The target, a STAS domain-containing protein: MSSLLTIDISAPTARSGGGRCAAGPTMVSVSGEIDASNVAEIDSRIQSLFARRVNVLIDLTGVTFMGSCGLWAVVGLPQTSRSYGVGCAVVIGDAVDRLLRIVDHHRPAWVFGDLTSAMNALAAEGVWLAS

The starting design, an 83-residue minibinder: SAEVIERRARFLARVIKERLGLDDDDYELLVRFFRSGDDYIEVARRTLGMSEEEFREALDEAERDGEGVYEKLQERLREKERQ

Predicted complex (target, then binder):
Amino acid sequence: MSSLLTIDISAPTARSGGGRCAAGPTMVSVSGEIDASNVAEIDSRIQSLFARRVNVLIDLTGVTFMGSCGLWAVVGLPQTSRSYGVGCAVVIGDAVDRLLRIVDHHRPAWVFGDLTSAMNALAAEGVWLAS
Amino acid sequence: SAEVIERRARFLARVIKERLGLDDDDYELLVRFFRSGDDYIEVARRTLGMSEEEFREALDEAERDGEGVYEKLQERLREKERQ
């Protein structure tokens, strides 16, 4: 009974007649607080997308708090995705950005402050050029 | 135990607060941050740049000695930065 977390998964809009060419990643938007009670669900749902060869953009702009287990599990998912051969990036809001500035001197790869930067980085790496 | 977990979380939050000059609101946020993890030692190691053995030793000394462990952790962090 998590009272403070919402997960919304939105597939990219497919063009009529062109569904084999993915237009962009599947969006996973998370709102609320991430802690030990709900991080496994978030991880499982996103890894299920990786296993089905779906590229993912994780939108954390609505997250107001993350515990230590949540932070490293989620910001590590872009590296995990590439072992499946798919792309993933994370977009953070002010709350998660503040935590990362305090606790992670290395600035994780594939973590971005805005959607446009994340989408551009995925495109530049050729993630959805899998044809 | 719950008491050990709380003491460790507050110790780590204090070290980071003092190192970065953070306010009390950030300190309480860090206490929550470190309290809620399922891989608490690994997170502290990544944040503080200490091996698992160094981290355990520092926590054990914090329980015995109190005041000396902060300086030991800062010294180890400075040494890692020089490497």
């Amino acid at each position: 009974m998590s009272s403070l977390l919402t997960i919304d998964i939105s597939a990219p809009t497919a063009r009529s007649g062109g569904g084999r060419c993915a237009a962009g990643p599947t969006m996973v938007s998370v709102s609320g607080e991430i802690d030990a009670s709900n991080v496994a669900e978030i991880d499982s749902r996103i890894q299920s997308l990786f296993a089905r060869r779906v590229n993912v953009l994780i939108d954390l702009t609505g997250v107001t708090f993350m515990g230590s287990c949540g932070l490293w599990a989620v910001v590590g998912l872009p590296q995990t995705s590439r072992s499946y051969g798919v792309g993933c990036a994370v977009v953070i809001g002010d709350a998660v950005d503040r935590l990362l500035r305090i606790v992670d001197h290395h600035r994780p790869a594939w973590v971005f402050g805005d959607l446009t930067s994340a989408m551009n980085a995925l495109a530049a790496e050729g993630v959805w050029l899998a044809s | 135990s719950a008491e050990v977990i709380e003491r460790r979380a507050r110790f780590l939050a204090r070290v980071i607060k003092e190192r970065l000059g953070l306010d009390d609101d950030d300190y309480e946020l860090l206490v929550r941050f470190f309290r809620s993890g399922d891989d608490y030692i690994e997170v502290a190691r990544r944040t503080l740049g200490m091996s698992e053995e160094e981290f355990r030793e520092a926590l054990d000394e914090a329980e015995r000695d109190g005041e000396g462990v902060y300086e030991k952790l800062q010294e180890r962090l400075r040494e890692k930065e020089r490497q």

The site on the target includes two helical stretches, one bearing Ser68, Cys69, Leu71, Trp72 and Val75, the other Arg98, Leu99, Arg101, Ile102 and Val103. Target loops add Glu33, Ala36, Phe65, Met66, Gly67 and Asp104. Every structure and every verdict on binding here comes from computation, not measurement. Each round makes replacements in the parent, the best binder so far, and is judged against it.

Problem: Does R32V/F33N/V43T favour binding or disfavour it?

Solution: It strongly disfavours predicted binding. In the parent, Arg32 forms a salt bridge with target Glu33, Val43 rests against target Trp72, and Phe33 nestles among target Gly67, Ser68, Leu71, Leu99 and Val103. The variant cannot be placed reliably on the target. Losing a charge pair and much nonpolar surface together is a plausible cause.

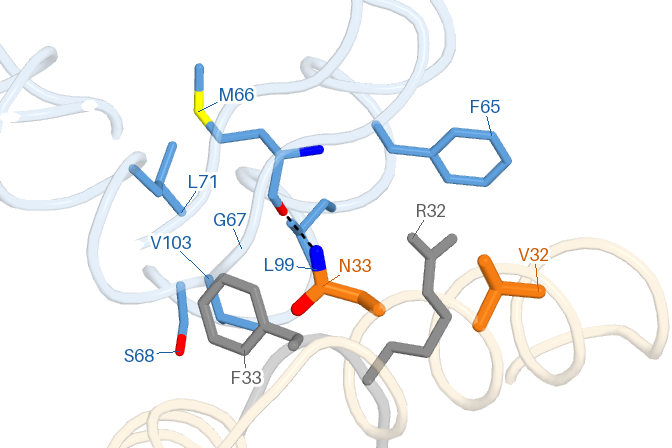
F33N and R32V near target Phe65, Ser68 and Leu71, with old side chains gray, new ones orange and target residues blue. Only one of the repeated predictions is pictured each time, with dashes for its possible hydrogen bonds; the description keeps to bonds found in a majority of the models.

Problem: Does the D26N/L29F/L30M variant lose or gain affinity relative to the parent?

Solution: It loses predicted affinity. On the parent's second helix, Asp26 pairs with target Arg98, Leu29 meets target Phe65 and Leu99, and Leu30 meets target Ile102. Asparagine lacks the charge, and the reshaped nonpolar side chains may fit less well, though no dependable model of the complex emerges.

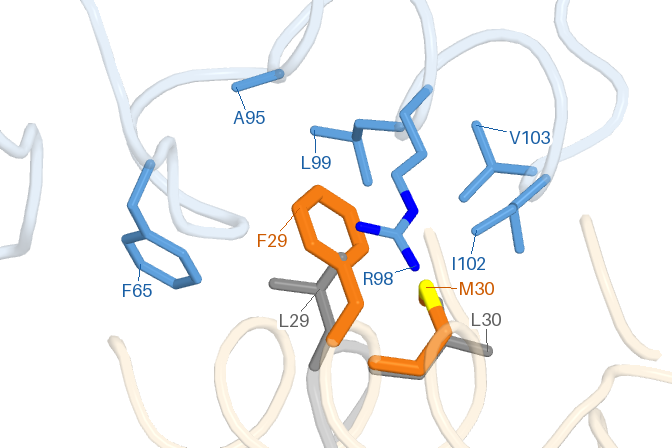
L29F and L30M with target Phe65, Leu99 and Ile102.

Problem: Does binding survive L12R/Q74S intact?

Solution: No, it is predicted to weaken, and the binder's placement becomes uncertain. Neither Leu12 in its first helix nor Gln74 in its fifth steadily touches the target, so contacts do not explain the loss. A disturbance of the binder's own fold is one possibility.

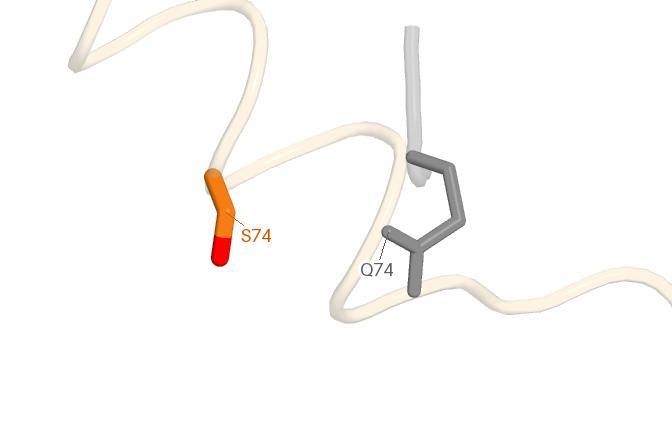
Q74S, with the variant laid onto the parent's pose and no target residue close enough to draw.

Problem: Is D26S/L30I/F33V favourable or unfavourable for binding?

Solution: Highly unfavourable, by prediction, with no trustworthy bound arrangement. Serine cannot reproduce the salt bridge from binder Asp26 to target Arg98, and isoleucine reshapes the side chain facing target Ile102. Valine is probably too short to fill the space that binder Phe33 occupies beside target Leu71 and Leu99.

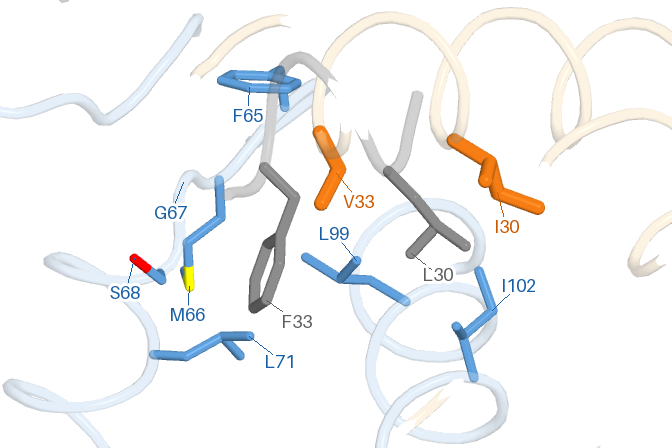
F33V and L30I with target Leu71, Leu99 and Ile102.

Problem: Is affinity lost or gained with D26R/F33M/D38E?

Solution: Much of the computed affinity is lost, and the new contacts cannot be established. Arginine at binder position 26 would face the like-charged target Arg98, while methionine trades the flat ring of binder Phe33 for a flexible chain. Binder Asp38, in a loop, has no lasting target contact to lose.

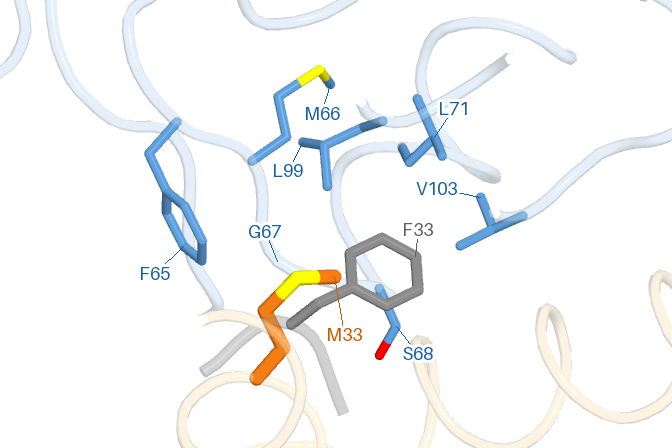
F33M near target Phe65, Leu71 and Leu99, with the variant laid onto the parent's pose.

Problem: Does binding come through R32M/F33W unharmed?

Solution: No, modelled binding weakens sharply, leaving no reliable docking position. Methionine cannot replace the charge that binder Arg32 offers target Glu33. Tryptophan keeps binder position 33 aromatic but may be too bulky beside target Gly67 and Leu71. This round cannot separate the two effects.

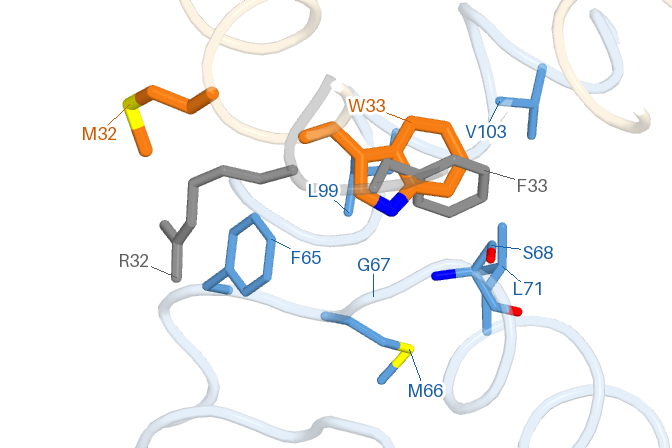
F33W and R32M with target Phe65, Gly67 and Leu71.

Problem: Does L20R/E53A/Y70F favour binding or disfavour it?

Solution: It favours predicted binding, and this variant becomes the parent. Leu20, in the binder's first helix, only grazes target Ile102, whereas Arg20 also brushes target Val103 and Asp104. A long, positive side chain may suit this acidic edge of the site. Binder positions 53 and 70, in the fourth and fifth helices, make no steady target contact before or after, yet may share the credit. The gain comes although binder Thr47 loses its hydrogen bond to the backbone of target Val103.

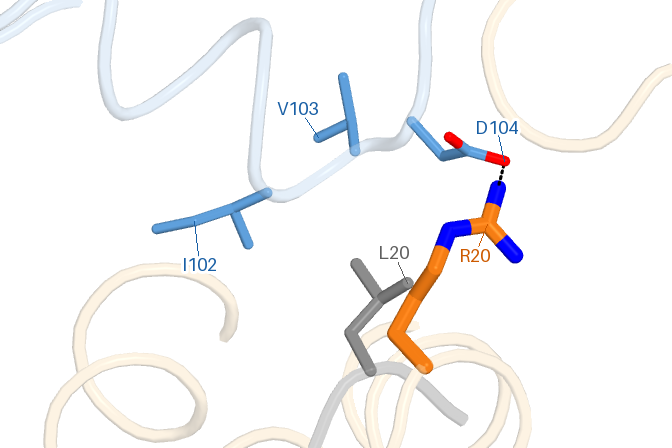
L20R with target Ile102, Val103 and Asp104.

Problem: Does the L22I/D26F/R46M variant lose or gain affinity?

Solution: It loses affinity in the model, and the binder shifts. Its Phe26 lies against target Arg98, Leu99 and Ile102 but gives up the salt bridge of Asp26. Its Met46 lacks the contact of Arg46 with target Trp72, and its loop residue 22 remains marginal. Binder Phe33 also loses its backbone hydrogen bonds to target Ser68, and binder Leu29 leaves target Arg98. Added nonpolar contact apparently fails to repay these losses.

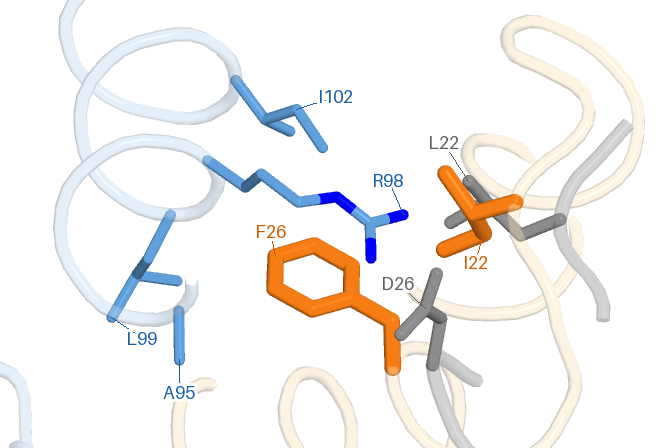
D26F and L22I near target Arg98, Leu99 and Ile102, with the parent laid onto the variant's pose.

Problem: Does binding stay intact after D26E/L29Y/F34H?

Solution: No, it is expected to weaken greatly, and no convincing complex is found. Glutamate keeps the charge facing target Arg98 but changes its reach. Tyrosine may crowd the place of binder Leu29 among target Phe65, Arg98 and Leu99. Binder Phe34 only skims target Ser68, so histidine there might act through the fold.

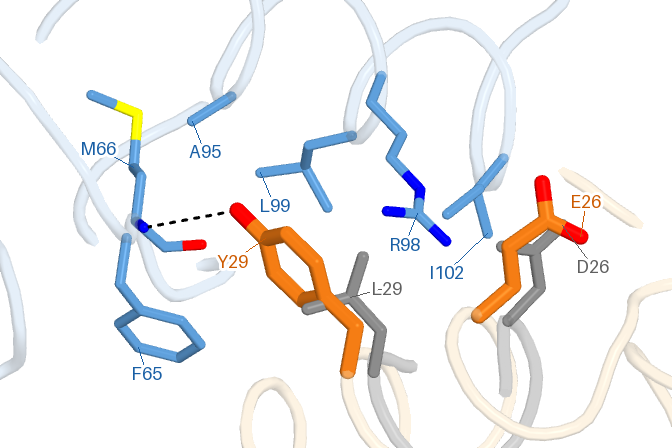
L29Y and D26E with target Phe65, Arg98 and Leu99.

Problem: Does R32Q/F33D/V43A help binding or hinder it?

Solution: It severely hinders predicted binding, and the placement is unresolved. Glutamine removes the charge pairing with target Glu33, and alanine trims binder Val43, which in this parent touches target Ser68. Aspartate in place of binder Phe33 would put a charge against target Leu71, Leu99 and Val103, probably a costly place to shed water.

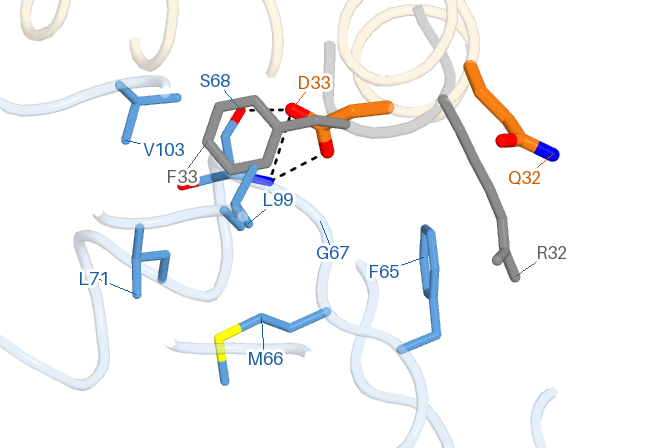
F33D and R32Q with target Phe65, Leu71 and Val103.

Problem: Relative to the parent, does R20K/R46E lose or gain affinity?

Solution: It loses computed affinity. Binder Lys20 settles against target Ile102 but lacks the light contacts of Arg20 with target Val103 and Asp104. In the binder's third helix, Glu46 only grazes target Trp72, where Arg46 lies against it. Either change could be responsible.

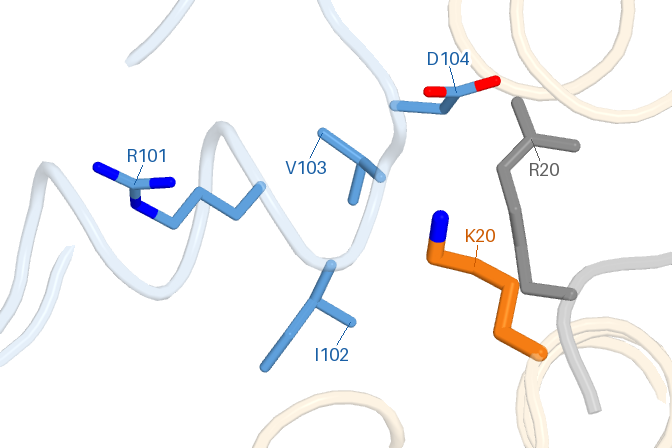
R20K with target Arg101, Ile102, Val103 and Asp104.

Problem: Does binding survive R32F/F33E intact?

Solution: No, it weakens drastically in the prediction, with no credible bound position. The binder gives up the arginine that pairs with target Glu33 and offers a carboxylate to the nonpolar patch around target Leu71. A ring at binder position 32 apparently cannot make up for this.

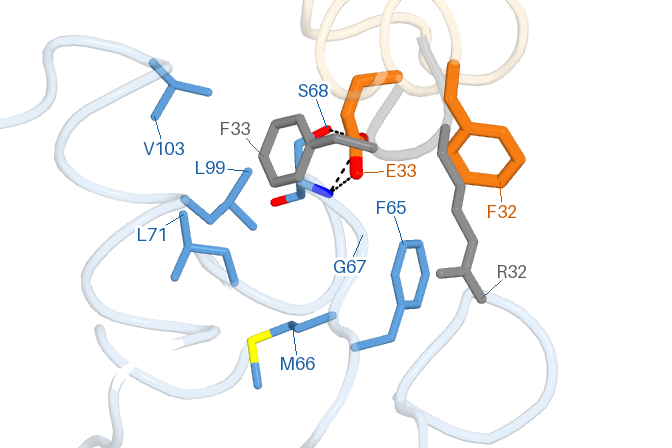
F33E and R32F with target Phe65, Leu71 and Leu99.

Problem: Is binding favoured or disfavoured by F33H/S36F?

Solution: Heavily disfavoured, according to the model, which cannot settle the binder's placement. Histidine is smaller and more polar than binder Phe33 and may suit the target's leucines poorly. Phenylalanine at binder position 36 adds bulk and removes the hydroxyl that hydrogen-bonds to the backbone of target Ser68.

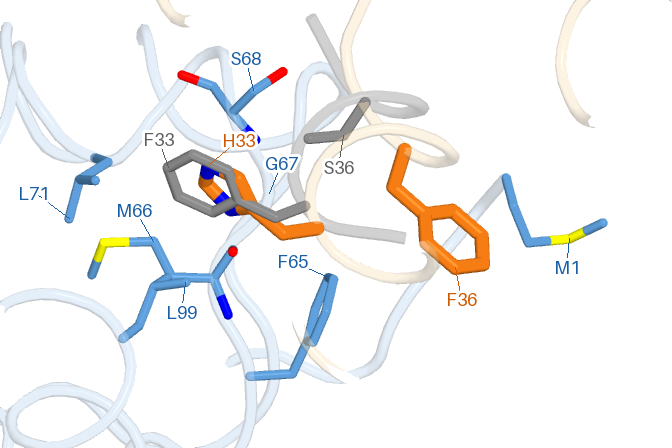
F33H and S36F with target Gly67, Ser68 and Leu71.

Problem: Does the D39E/R46E variant lose or gain affinity?

Solution: It gains a great deal of predicted affinity and becomes the parent. Binder Asp39, in a loop, has no stable target contact. Glu39 lies against target Ser68, Cys69 and Trp72, hydrogen-bonding to Ser68 through both backbone and side chain, and to the backbone of Cys69. One extra methylene plausibly brings the carboxylate within reach of the start of this target helix, where backbone NH groups welcome an acceptor.

Binder Ser36 gains contact with target Gly67 and a hydrogen bond to the target's Cys69 backbone. The backbone of binder Tyr40 gains a hydrogen bond to target Ser68, while binder Phe33 loses one of its two. Binder residue 46 no longer touches target Trp72. The contacts point to D39E as the likelier contributor, although it is not tested alone.

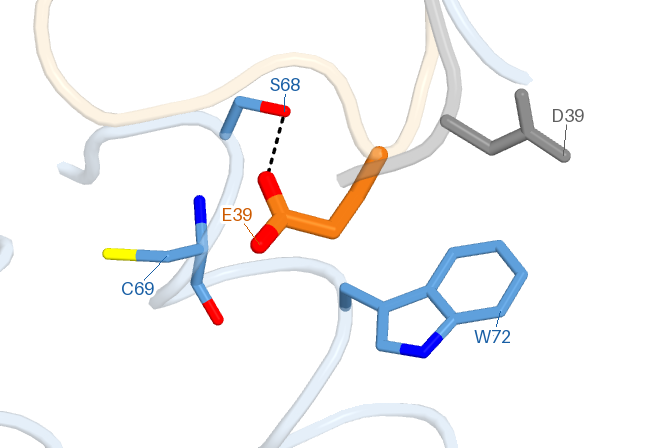
D39E near target Ser68, Cys69 and Trp72, with the earlier binder laid onto the variant's pose.

Problem: Does binding withstand V15E/E67P?

Solution: No, predicted binding falls steeply. Neither binder position steadily meets the target before or after, yet the binder shifts and its Val43 loses contact with target Val103. A new charge in the first helix or a proline in the fifth may distort the scaffold.

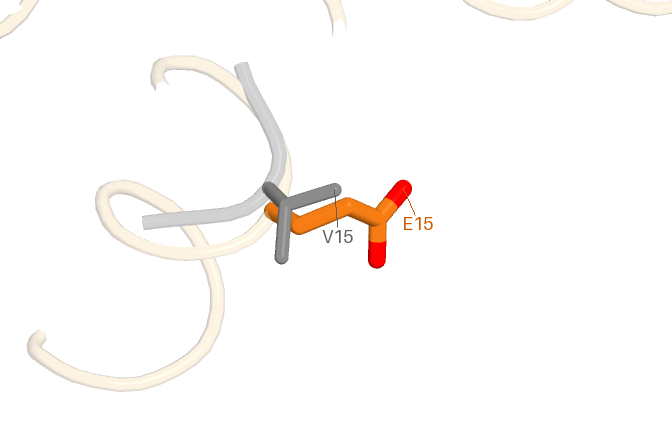
V15E, with no target residue close enough to draw.

Problem: Does D25W/R32E/F33S favour binding or disfavour it?

Solution: It greatly disfavours computed binding, and the complex is left uncertain. Binder Glu32 would likely repel target Glu33, the partner of Arg32, and serine offers little of the surface of binder Phe33. Binder Asp25 only brushes target Arg98, so the effect of tryptophan there is unclear.

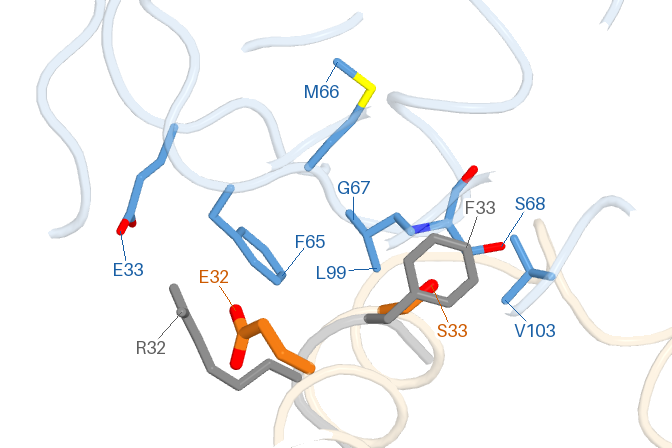
F33S and R32E near target Glu33, Phe65 and Ser68, with the variant laid onto the parent's pose.

Problem: Is affinity lost or gained with A2R/E67P/E71R?

Solution: Predicted affinity is lost. None of these binder positions holds a target contact in either design, but binder Ser36 loses its hydrogen bond to the backbone of target Cys69. Both variants carrying E67P fare worse, consistent with proline straining the fifth helix, though neither isolates it.

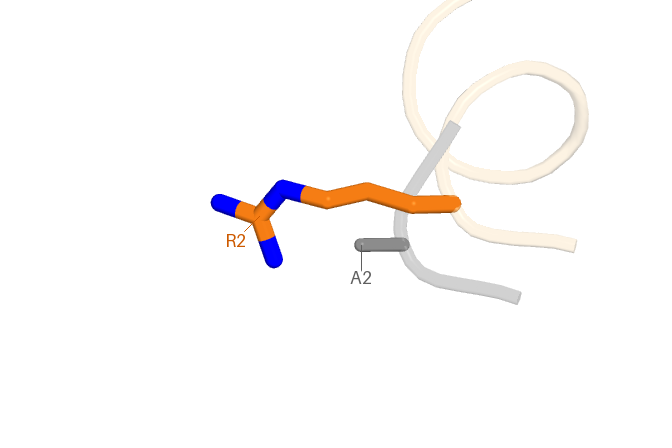
A2R, with no target residue near enough to show.

Problem: Does binding remain intact with D26Q/F33M?

Solution: No, it is predicted to be far weaker, with no secure placement. Glutamine cannot sustain the salt bridge to target Arg98. Methionine, although nonpolar, probably matches the surface around target Gly67, Leu71 and Leu99 less well than the ring of binder Phe33.

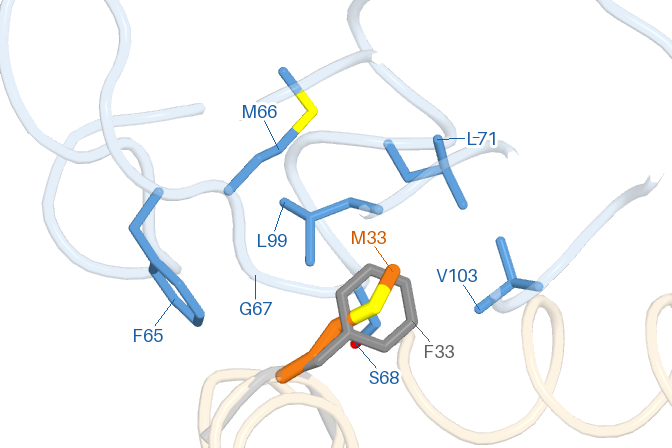
F33M with target Gly67, Leu71, Leu99 and Val103.

The best design overall carries L20R/D39E/R46E/E53A/Y70F and is predicted to bind far better than the start, with a confidently modelled interface: SAEVIERRARFLARVIKERRGLDDDDYELLVRFFRSGDEYIEVARETLGMSEAEFREALDEAERDGEGVFEKLQERLREKERQ

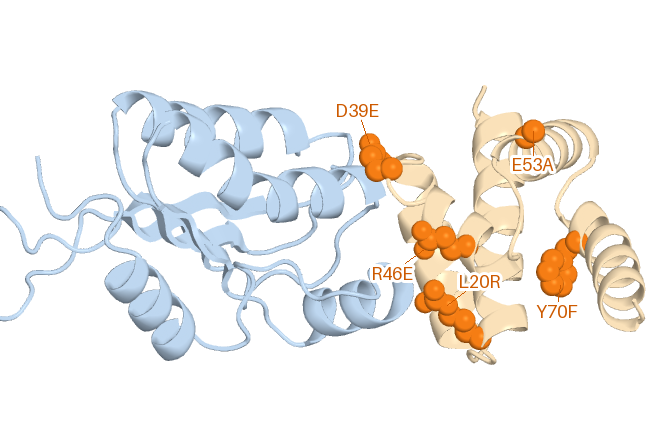
The whole final complex, with the target pale blue, the binder pale orange and side chains that differ from the start as orange spheres.

The predictions favour a nonpolar core on the binder's second helix: Phe33 against target Gly67, Ser68, Leu71, Leu99 and Val103, with leucines at 29 and 30 covering target Phe65, Leu99 and Ile102. Complementary charges flank it, binder Asp26 for target Arg98 and binder Arg32 for target Glu33. Every variant that replaces Phe33 fares far worse, though each also carries other replacements.

They also favour hydrogen bonds around target Ser68 and Cys69, supplied by a small hydroxyl side chain at binder position 36, a glutamate at 39 and the backbones of residues 33 and 40. Binder Tyr40 covers target Leu71, Trp72 and Val103, while binder Leu22 and Val43 add nonpolar contact with target Ile102 and Val103 respectively. An arginine at binder position 20 reaches the backbone of target Ile102.

The predicted losses argue against shrinking, enlarging or adding polarity to the nonpolar core, and against neutralising or reversing the flanking charges. They also suggest caution with prolines in the binder's helices and with charges at its positions 12 and 15, even though these lie away from the interface.